# A nanobody interface on a RelE/ParE family toxin

A helical leucine, ringed by nanobody side chains, lay at the centre of the modelled site on the target, a type II toxin-antitoxin system RelE/ParE family toxin from Prolixibacteraceae.

Target sequence: MKVSYSKQFIKDIKKYPQFKNKMKEIIADFQNAESLLNISHIKKLQSTTDNDYRLRVGNFRIGFSKNENTIFFKRFLHRKDIYKYFP

Starting nanobody sequence: QVQLQESGGGLVQPGGSLRLSCIASGRTSSIYYMGWFRQVPGKERTFVSGINLSSGRTYYVNSVKGRFTISRDRAKNTVYLQMNSLKPEDTAVYYCAAEASTPSEIYWGQGTQVTVSS

A model of the two together, with the target as the first chain:
């Protein structure tokens, strides 16, 4: 699948350099996947506008959307914060 | 809407075999990928196997490679999971899943219990 990133996602990731290698693995997994079903720990969110999803990464969450074959990473936040700021 | 119905779970001894089936019904025309996940109590669902319905390309988690085989019957809107050489660690509720492309949606079955015990 094709992968793109929001400016806010990039800022979020820079706050947690300890996840740099794990994030590279996750991005590669999405690039090599044919479907979200190739990836564990994804949850579809109820959405009124976008097709938004959440991926669990330990105590953190990635918020992203999917349109056709394109993944748009939007947020990387601790589980206690993701519900406040994503979608 | 899409409904997924699993069958074929049960109790089996270590080294035994089971074949799971999943039948898709409803608006299935945009479904392009189907697969199997499993869940043990207290943990999240994890990927087991998947298949692209058009190309027939298959995917497996490493722990089941060589033991499990996913296949499809396109005429029946059905996918199968042949599980051979079953181990106690394969004990879980197995869920069928499907992804539709237009709009992007993920559908889940109700699950079928697989128990591997002596």
């Amino acid at each position: 699948m094709k992968v793109s990133y929001s400016k806010q996602f990039i800022k979020d990731i820079k706050k947690y350099p300890q996840f740099k290698n794990k994030m590279k693995e996750i991005i590669a997994d999405f690039q090599n996947a044919e479907s979200l079903l190739n990836i564990s720990h994804i949850k579809k969110l109820q959405s009124t506008t976008d097709n938004d999803y959440r991926l669990r990464v330990g105590n953190f969450r990635i918020g992203f959307s999917k349109n056709e074959n394109t993944i748009f990473f939007k947020r990387f936040l601790h589980r206690k914060d993701i519900y406040k700021y994503f979608p | 809407q899409v409904q997924l119905q699993e069958s074929g779970g049960g109790l089996v001894q270590p080294g035994g075999s089971l074949r799971l089936s999943c039948i898709a019904s409803g608006r299935t025309s945009s479904i392009y990928y189907m697969g199997w996940f499993r869940q043990v109590p207290g943990k999240e669902r994890t990927f087991v196997s998947g298949i692209n319905l058009s190309s027939g390309r298959t995917y497996y988690v490493n722990s089941v490679k060589g033991r499990f085989t996913i296949s499809r019957d396109r005429a029946k809107n059905t996918v199968y999971l042949q599980m051979n050489s079953l181990k106690p660690e394969d004990t879980a509720v197995y869920y069928c899943a499907a992804e539709a492309s237009t709009p992007s949606e993920i559908y889940w079955g109700q699950g079928t219990q697989v128990t591997v015990s002596s």

All structures and binding changes were computed, and none was measured in the lab. Numbering is sequential along each chain and follows no antibody scheme. Each mutant was built on the best binder so far, the baseline, and compared with it.

## The CDR1 and CDR3 flanks

Binder Tyr32 was changed to Phe and Glu105 to Asn. Tyr32, in CDR1, had hydrogen-bonded to the backbone of target Glu34 and rested on Ser35, while Glu105, in CDR3, had formed a salt bridge with target Lys44. The pair made the nanobody bind far better in the prediction, and this mutant became the baseline. Phe32 only grazed the target, but binder Asn105 and Ser104 gained backbone hydrogen bonds with target Tyr53. These bonds may have seated CDR3 more firmly, though neither mutation was tested alone.

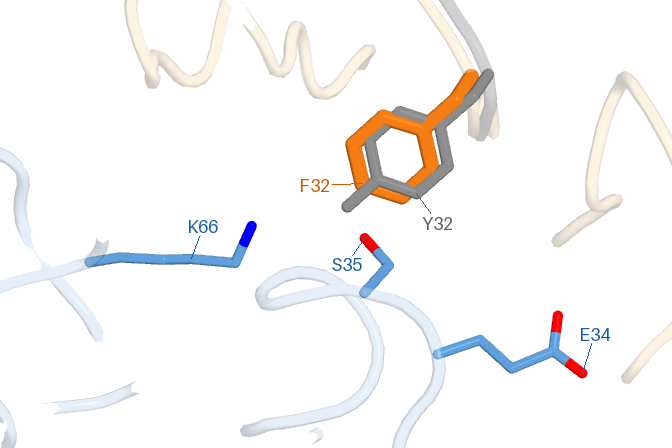
Tyr32 to Phe beside target Glu34, Ser35 and Lys66, with the old side chain gray, the new one orange and target residues blue. Here and below, any dashes link polar atoms that lie close in one sampled model; the text follows the consensus of the predictions, so the two can differ.

In CDR3, Ser104 to Gly was paired with Ile106 to Phe. Ser104 had hydrogen-bonded to target Tyr53, and Ile106 had lain against target Leu36, Leu37 and Tyr53. With both in the sequence, predicted affinity was lower. Phe106 kept the same partners, but Gly104 lost the hydrogen bonds and binder Glu99 let go of target Leu36. A looser loop or crowding by the ring could have been responsible.

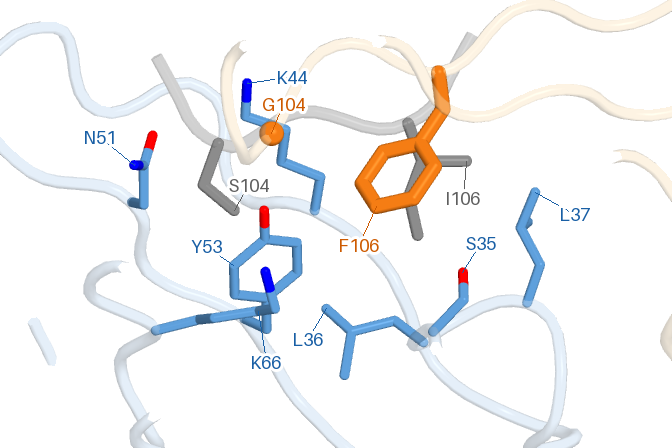
Ile106 to Phe and Ser104 to Gly near target Leu36, Leu37, Lys44 and Tyr53.

Phe32 to Gly removed a ring that skimmed the target, and Arg57 to Ser removed a CDR2 salt bridge to target Glu34. The mutant's computed binding roughly paralleled that of the baseline, which was kept. Neither new residue held a lasting contact, suggesting that both old side chains were dispensable here.

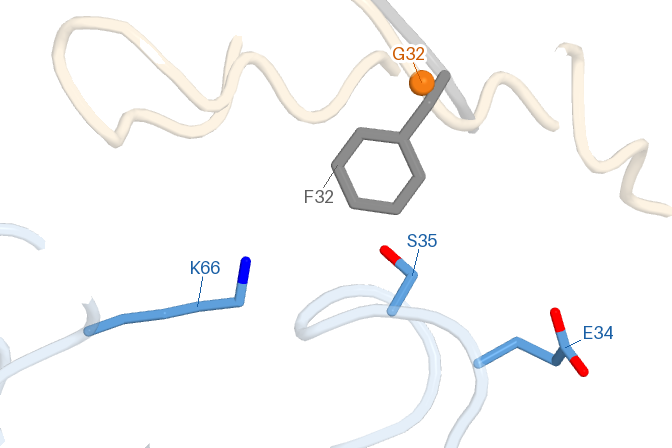
Phe32 to Gly beside target Glu34, Ser35 and Lys66.

## The leucine patch and its polar rim

Tyr59 to Trp was combined with Ala97 to Leu. Tyr59, in CDR2, had hydrogen-bonded to target Glu34, and Ala97, at the base of CDR3, had touched target Leu37. The mutations made modelled binding far worse. The complex could not be placed reliably, so crowding by the larger side chains remained a conjecture.

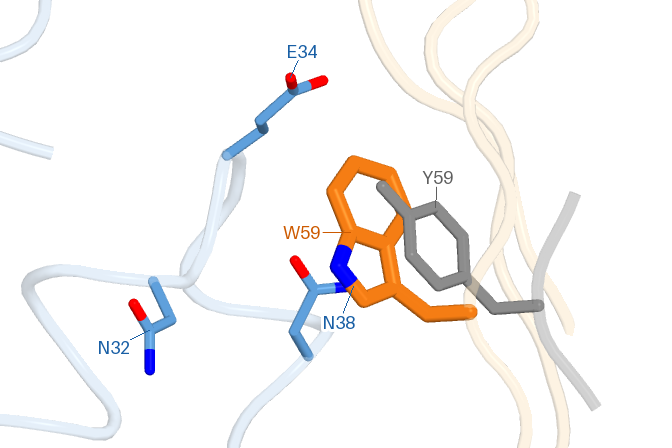
Tyr59 to Trp near target Asn32, Glu34 and Asn38.

Phe32 to Tyr, at the edge of the site, came with Asn105 to Tyr, replacing a backbone partner of target Tyr53. Once both were present, expected affinity was much lower. Tyr32 recovered its original contacts, while Tyr105 leaned on target Lys44 without bonding to Tyr53. That lost bond may have mattered more than the restored ones.

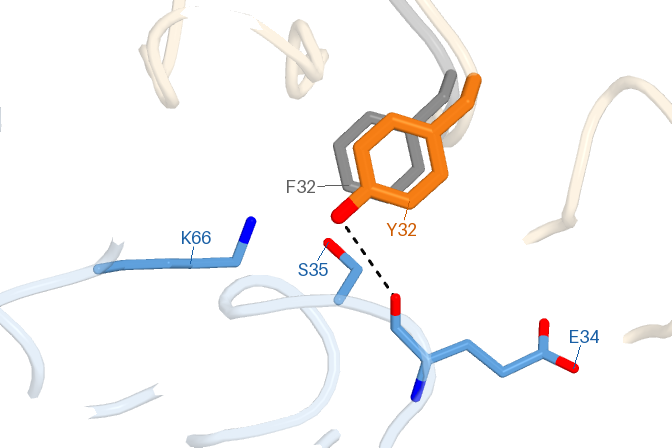
Phe32 to Tyr beside target Glu34, Ser35 and Lys66.

Tyr33 to Phe, Tyr59 to Asp, Ala97 to Ser and Ile106 to Pro came together. Tyr33, in CDR1, had hydrogen-bonded to target Asn38 and, like Ala97 and Ile106, touched target Leu37; Tyr59 had engaged target Glu34. This mutant's predicted binding fell far short of the baseline's. No dependable arrangement emerged, perhaps because the nonpolar cover over Leu37 was disrupted.

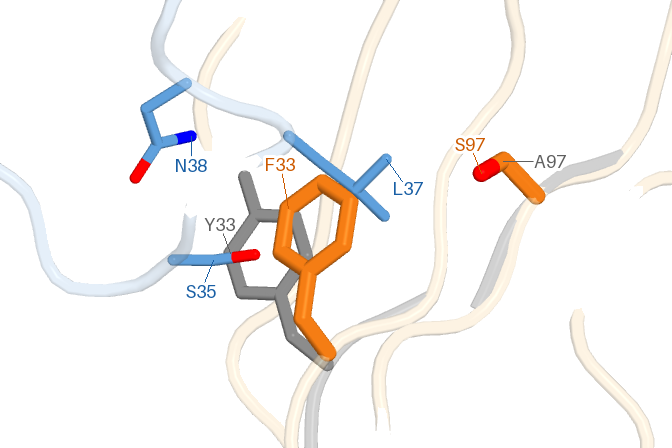
Tyr33 to Phe and Ala97 to Ser, overlaid on the baseline pose, near target Ser35, Leu37 and Asn38.

Tyr33 to Asp replaced the ring lying on target Ser35 and Leu37, and Ser104 to Thr added a methyl group beside target Asn51 and Tyr53. Together they were predicted to make binding far worse. The geometry was uncertain, but a carboxylate would be a poor substitute for an aromatic ring against leucine.

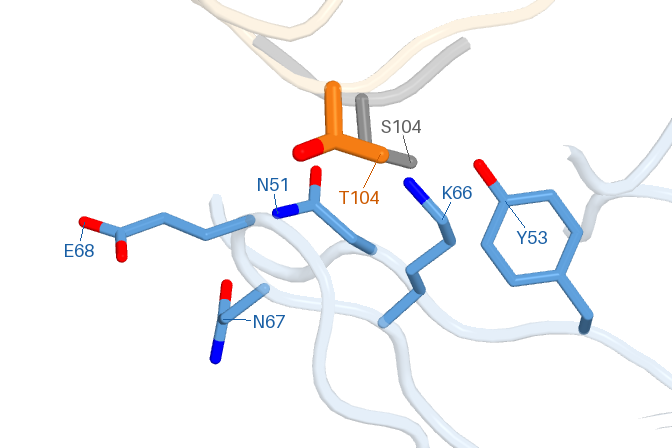
Ser104 to Thr near target Asn51, Tyr53 and Lys66.

Glu99 to Lys accompanied Asn105 to Gly in CDR3. Glu99 had hydrogen-bonded to target Ser35 and the Leu36 backbone and paired with Lys66; Asn105 had bonded to target Tyr53. With these mutations, computed affinity was much lower. The model settled on no clear placement, and repulsion between binder Lys99 and target Lys66 was one plausible cause.

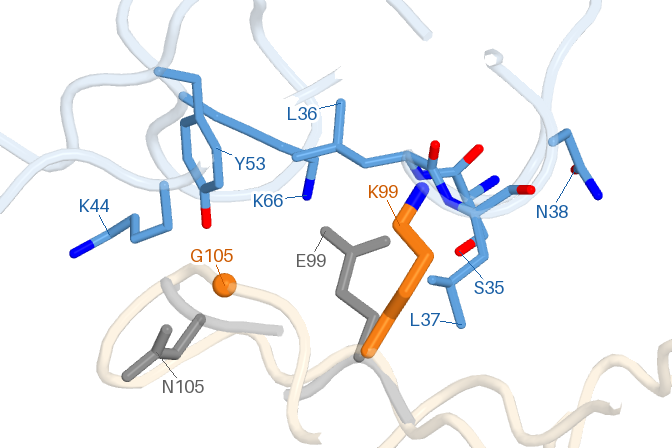
Glu99 to Lys and Asn105 to Gly, overlaid on the baseline pose, near target Ser35, Leu36, Tyr53 and Lys66.

Another mutant carried Phe32 to Leu, Tyr33 to Glu, Ser55 to Asp and Glu99 to Leu. Tyr33 and Glu99 had gripped the target stretch around Leu37, whereas Phe32 and CDR2's Ser55 had made little or no contact. It greatly underperformed the baseline in modelled binding. Its contacts could not be trusted, although leucine could not have supplied Glu99's polar bonds.

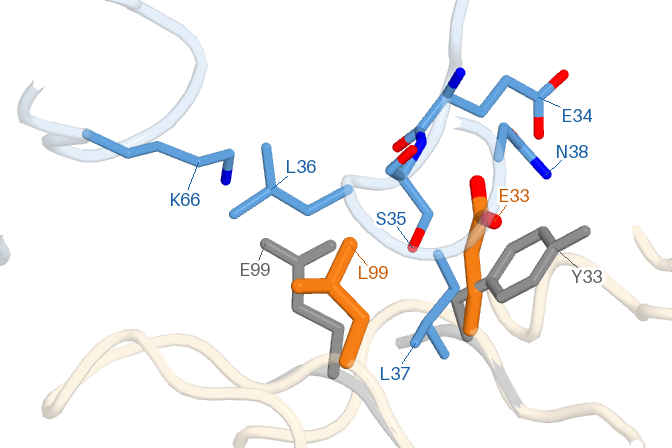
Tyr33 to Glu and Glu99 to Leu, overlaid on the baseline pose, near target Ser35, Leu37, Asn38 and Lys66.

Tyr59 to Asp and Ala97 to Asp replaced partners of target Glu34 and Leu37, respectively. The two made predicted binding far worse. No reliable complex resulted, possibly because one new acid faced another acid and the other faced a hydrophobic side chain.

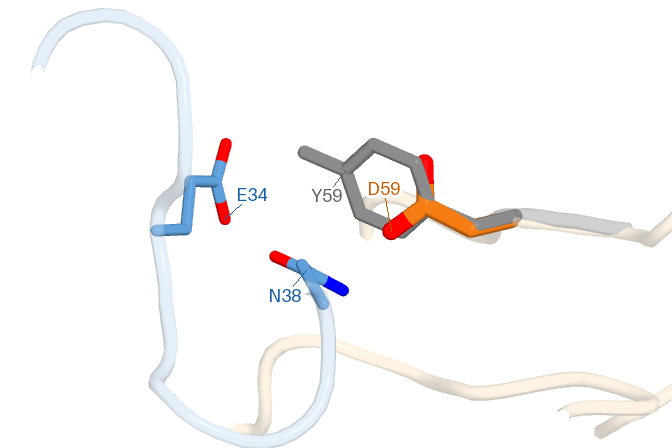
Tyr59 to Asp near target Glu34 and Asn38.

Phe32 to Tyr, at the lightly touching CDR1 position, was next paired with Asn105 to Asp, at the backbone link to target Tyr53. Expected affinity was then much lower. Tyr32 rested on target Ser35 and Asp105 formed a salt bridge with target Lys44, but binder positions 104 and 105 lost their backbone bonds to Tyr53. The resemblance to the starting design suggested that the salt bridge was a poor exchange for those bonds.

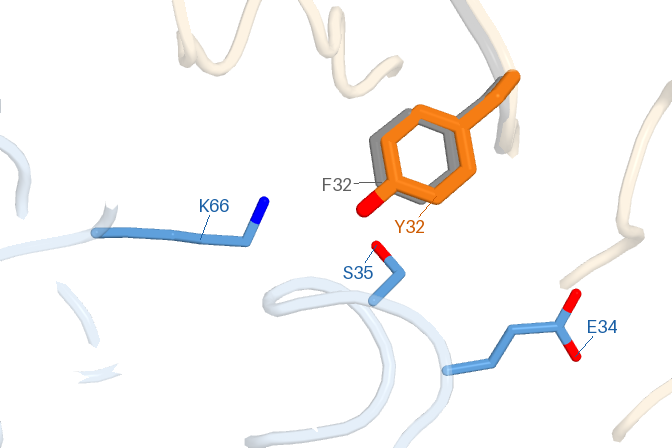
Phe32 to Tyr with target Glu34, Ser35 and Lys66.

Ala97 to Val enlarged a side chain touching target Leu37, and Pro103 to Ser replaced a CDR3 residue that brushed target Asn51. The mutant's computed binding trailed the baseline's by a wide margin. Val97 still met Leu37 and Ser103 had no stable partner, while binder Glu99 lost target Leu36 and binder Arg57 lost target Glu34. Added bulk or a more flexible loop may have disturbed the fit.

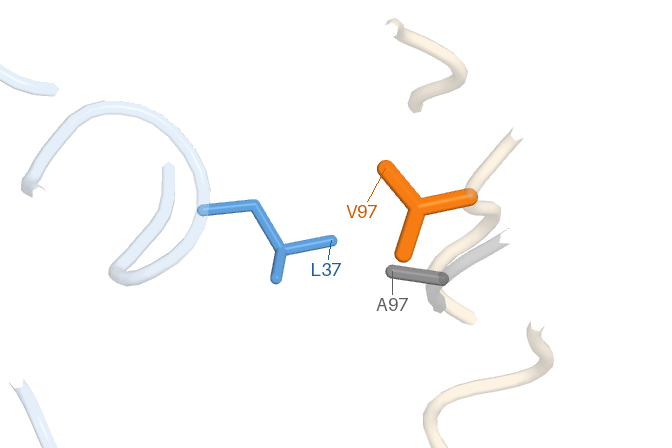
Ala97 to Val beside target Leu37.

## Target Glu34 and the CDR3 loop

Binder Met34 to Val, Asn52 to Arg, Ala97 to Gly and Ala100 to Ser were introduced together. Asn52, in CDR2, had hydrogen-bonded to target Glu34 and Ala97 had touched target Leu37; the other two had no consistent contacts. The set made predicted binding better, and all four passed into the new baseline. Arg52 bound both the carboxylate and the backbone of Glu34, taking over the salt bridge from binder Arg57. Gly97 scarcely reached Leu37, and binder Ser104 gained backbone bonds to target Lys44 and Asn51. Arginine's reach and the extra room at position 97 were both plausible contributors.

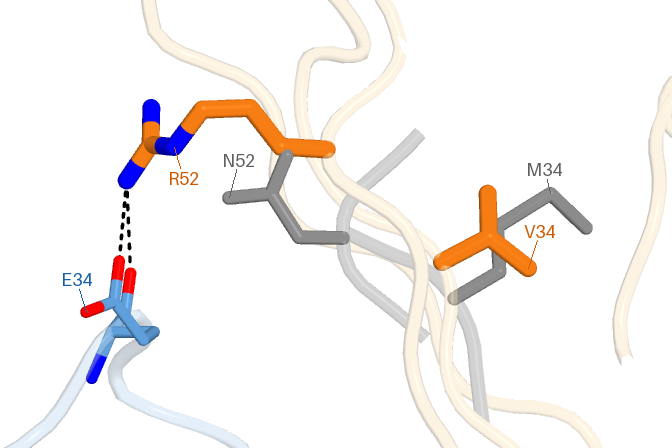
Binder Asn52 to Arg and Met34 to Val, with target Glu34.

Tyr33 to Phe and Arg52 to Leu then altered two partners of target Glu34, the first of which also lay on Ser35 and Leu37. With both in place, modelled affinity was lower. Phe33 kept only Ser35 and Leu37, Leu52 hardly met Glu34, and binder Tyr59 lost its hydrogen bond there. The acid was probably left short of polar partners.

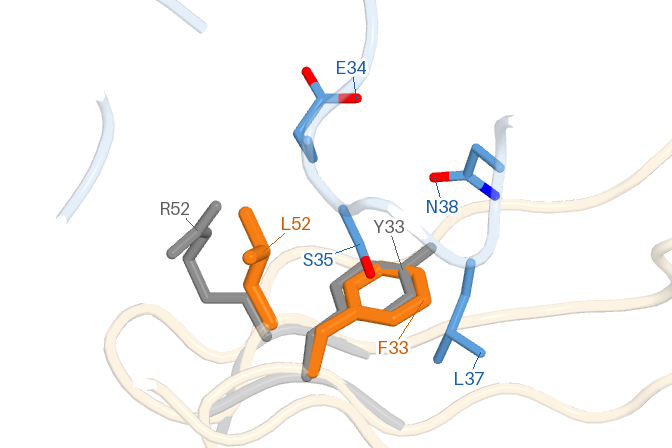
Tyr33 to Phe and Arg52 to Leu near target Glu34, Ser35, Leu37 and Asn38.

Gly97 to Ala was joined by Asn105 to Asp. Gly97 had grazed target Leu37, and Asn105 had contacted target Lys44 and Tyr53. The mutant's predicted binding fell far below the baseline's. Ala97 pressed on Leu37 and Asp105 kept the Tyr53 bond, but binder Arg52 and Ser104 each lost a backbone bond, and binder Trp108 left Leu37. These modest shifts did not readily explain so large a drop.

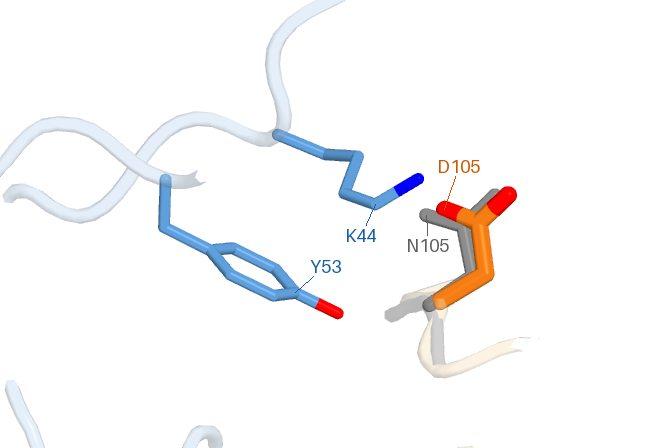
Asn105 to Asp beside target Lys44 and Tyr53.

Glu99 to Asp, Ser104 to Gly, Ile106 to Val and Tyr107 to Thr shortened CDR3 side chains. The first three had collectively engaged target residues including Leu36, Tyr53 and Lys66, while Tyr107 had skimmed target Leu37. The mutations made computed binding far worse. The nanobody shifted, Asp99 held only target Ser35, Val106 held only Leu37, and Gly104 and Thr107 made no lasting contact. The smaller residues probably could not span the site.

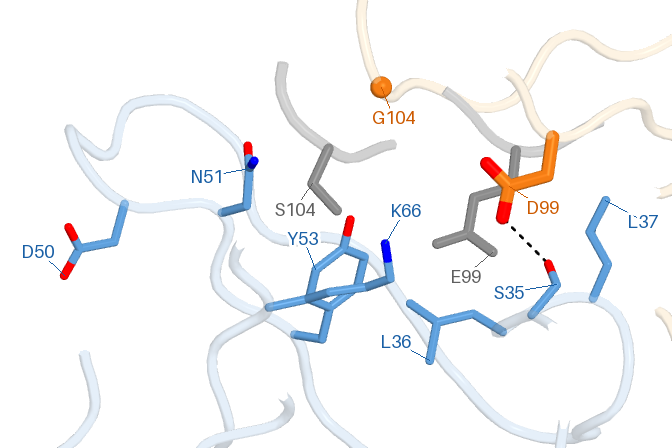
Glu99 to Asp and Ser104 to Gly near target Ser35, Leu36, Asn51, Tyr53 and Lys66.

## The whole interface

The best design carried Tyr32 to Phe, Met34 to Val, Asn52 to Arg, Ala97 to Gly, Ala100 to Ser and Glu105 to Asn. It was predicted to bind far better than the starting nanobody, through a confidently modelled interface.

Final sequence: QVQLQESGGGLVQPGGSLRLSCIASGRTSSIFYVGWFRQVPGKERTFVSGIRLSSGRTYYVNSVKGRFTISRDRAKNTVYLQMNSLKPEDTAVYYCGAESSTPSNIYWGQGTQVTVSS

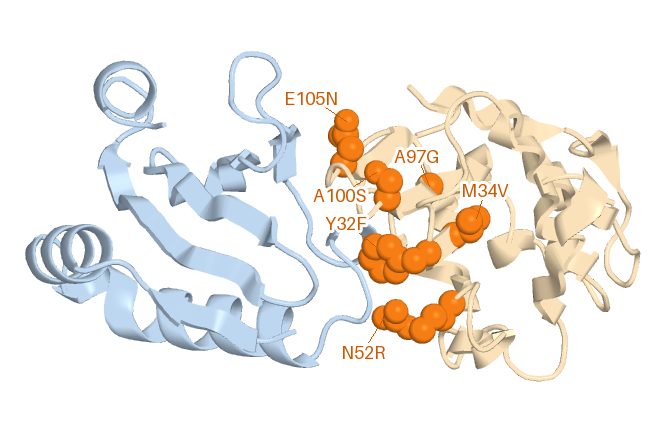
The final complex, with the target pale blue, the binder pale orange and side chains that differ from the start as orange spheres.

Because mutations always came in groups, preferences at single positions were inferred. The predictions favored covering target Leu36 and Leu37 with aromatic and aliphatic binder residues (Tyr33, Phe37, Ile106 and Trp108) while keeping position 97 as small as Gly or Ala. Around that patch they favored Arg52 and Tyr59 as polar partners for target Glu34, and a full-length Glu99 reaching target Ser35, Leu36 and Lys66. Small, neutral Ser104 and Asn105 suited backbone bonding at target Tyr53. The predictions disfavored mutants with acids at binder positions 33, 59, 97 or 105, added bulk at 97, glycine at 104, or a shortened, nonpolar or positive side chain at 99.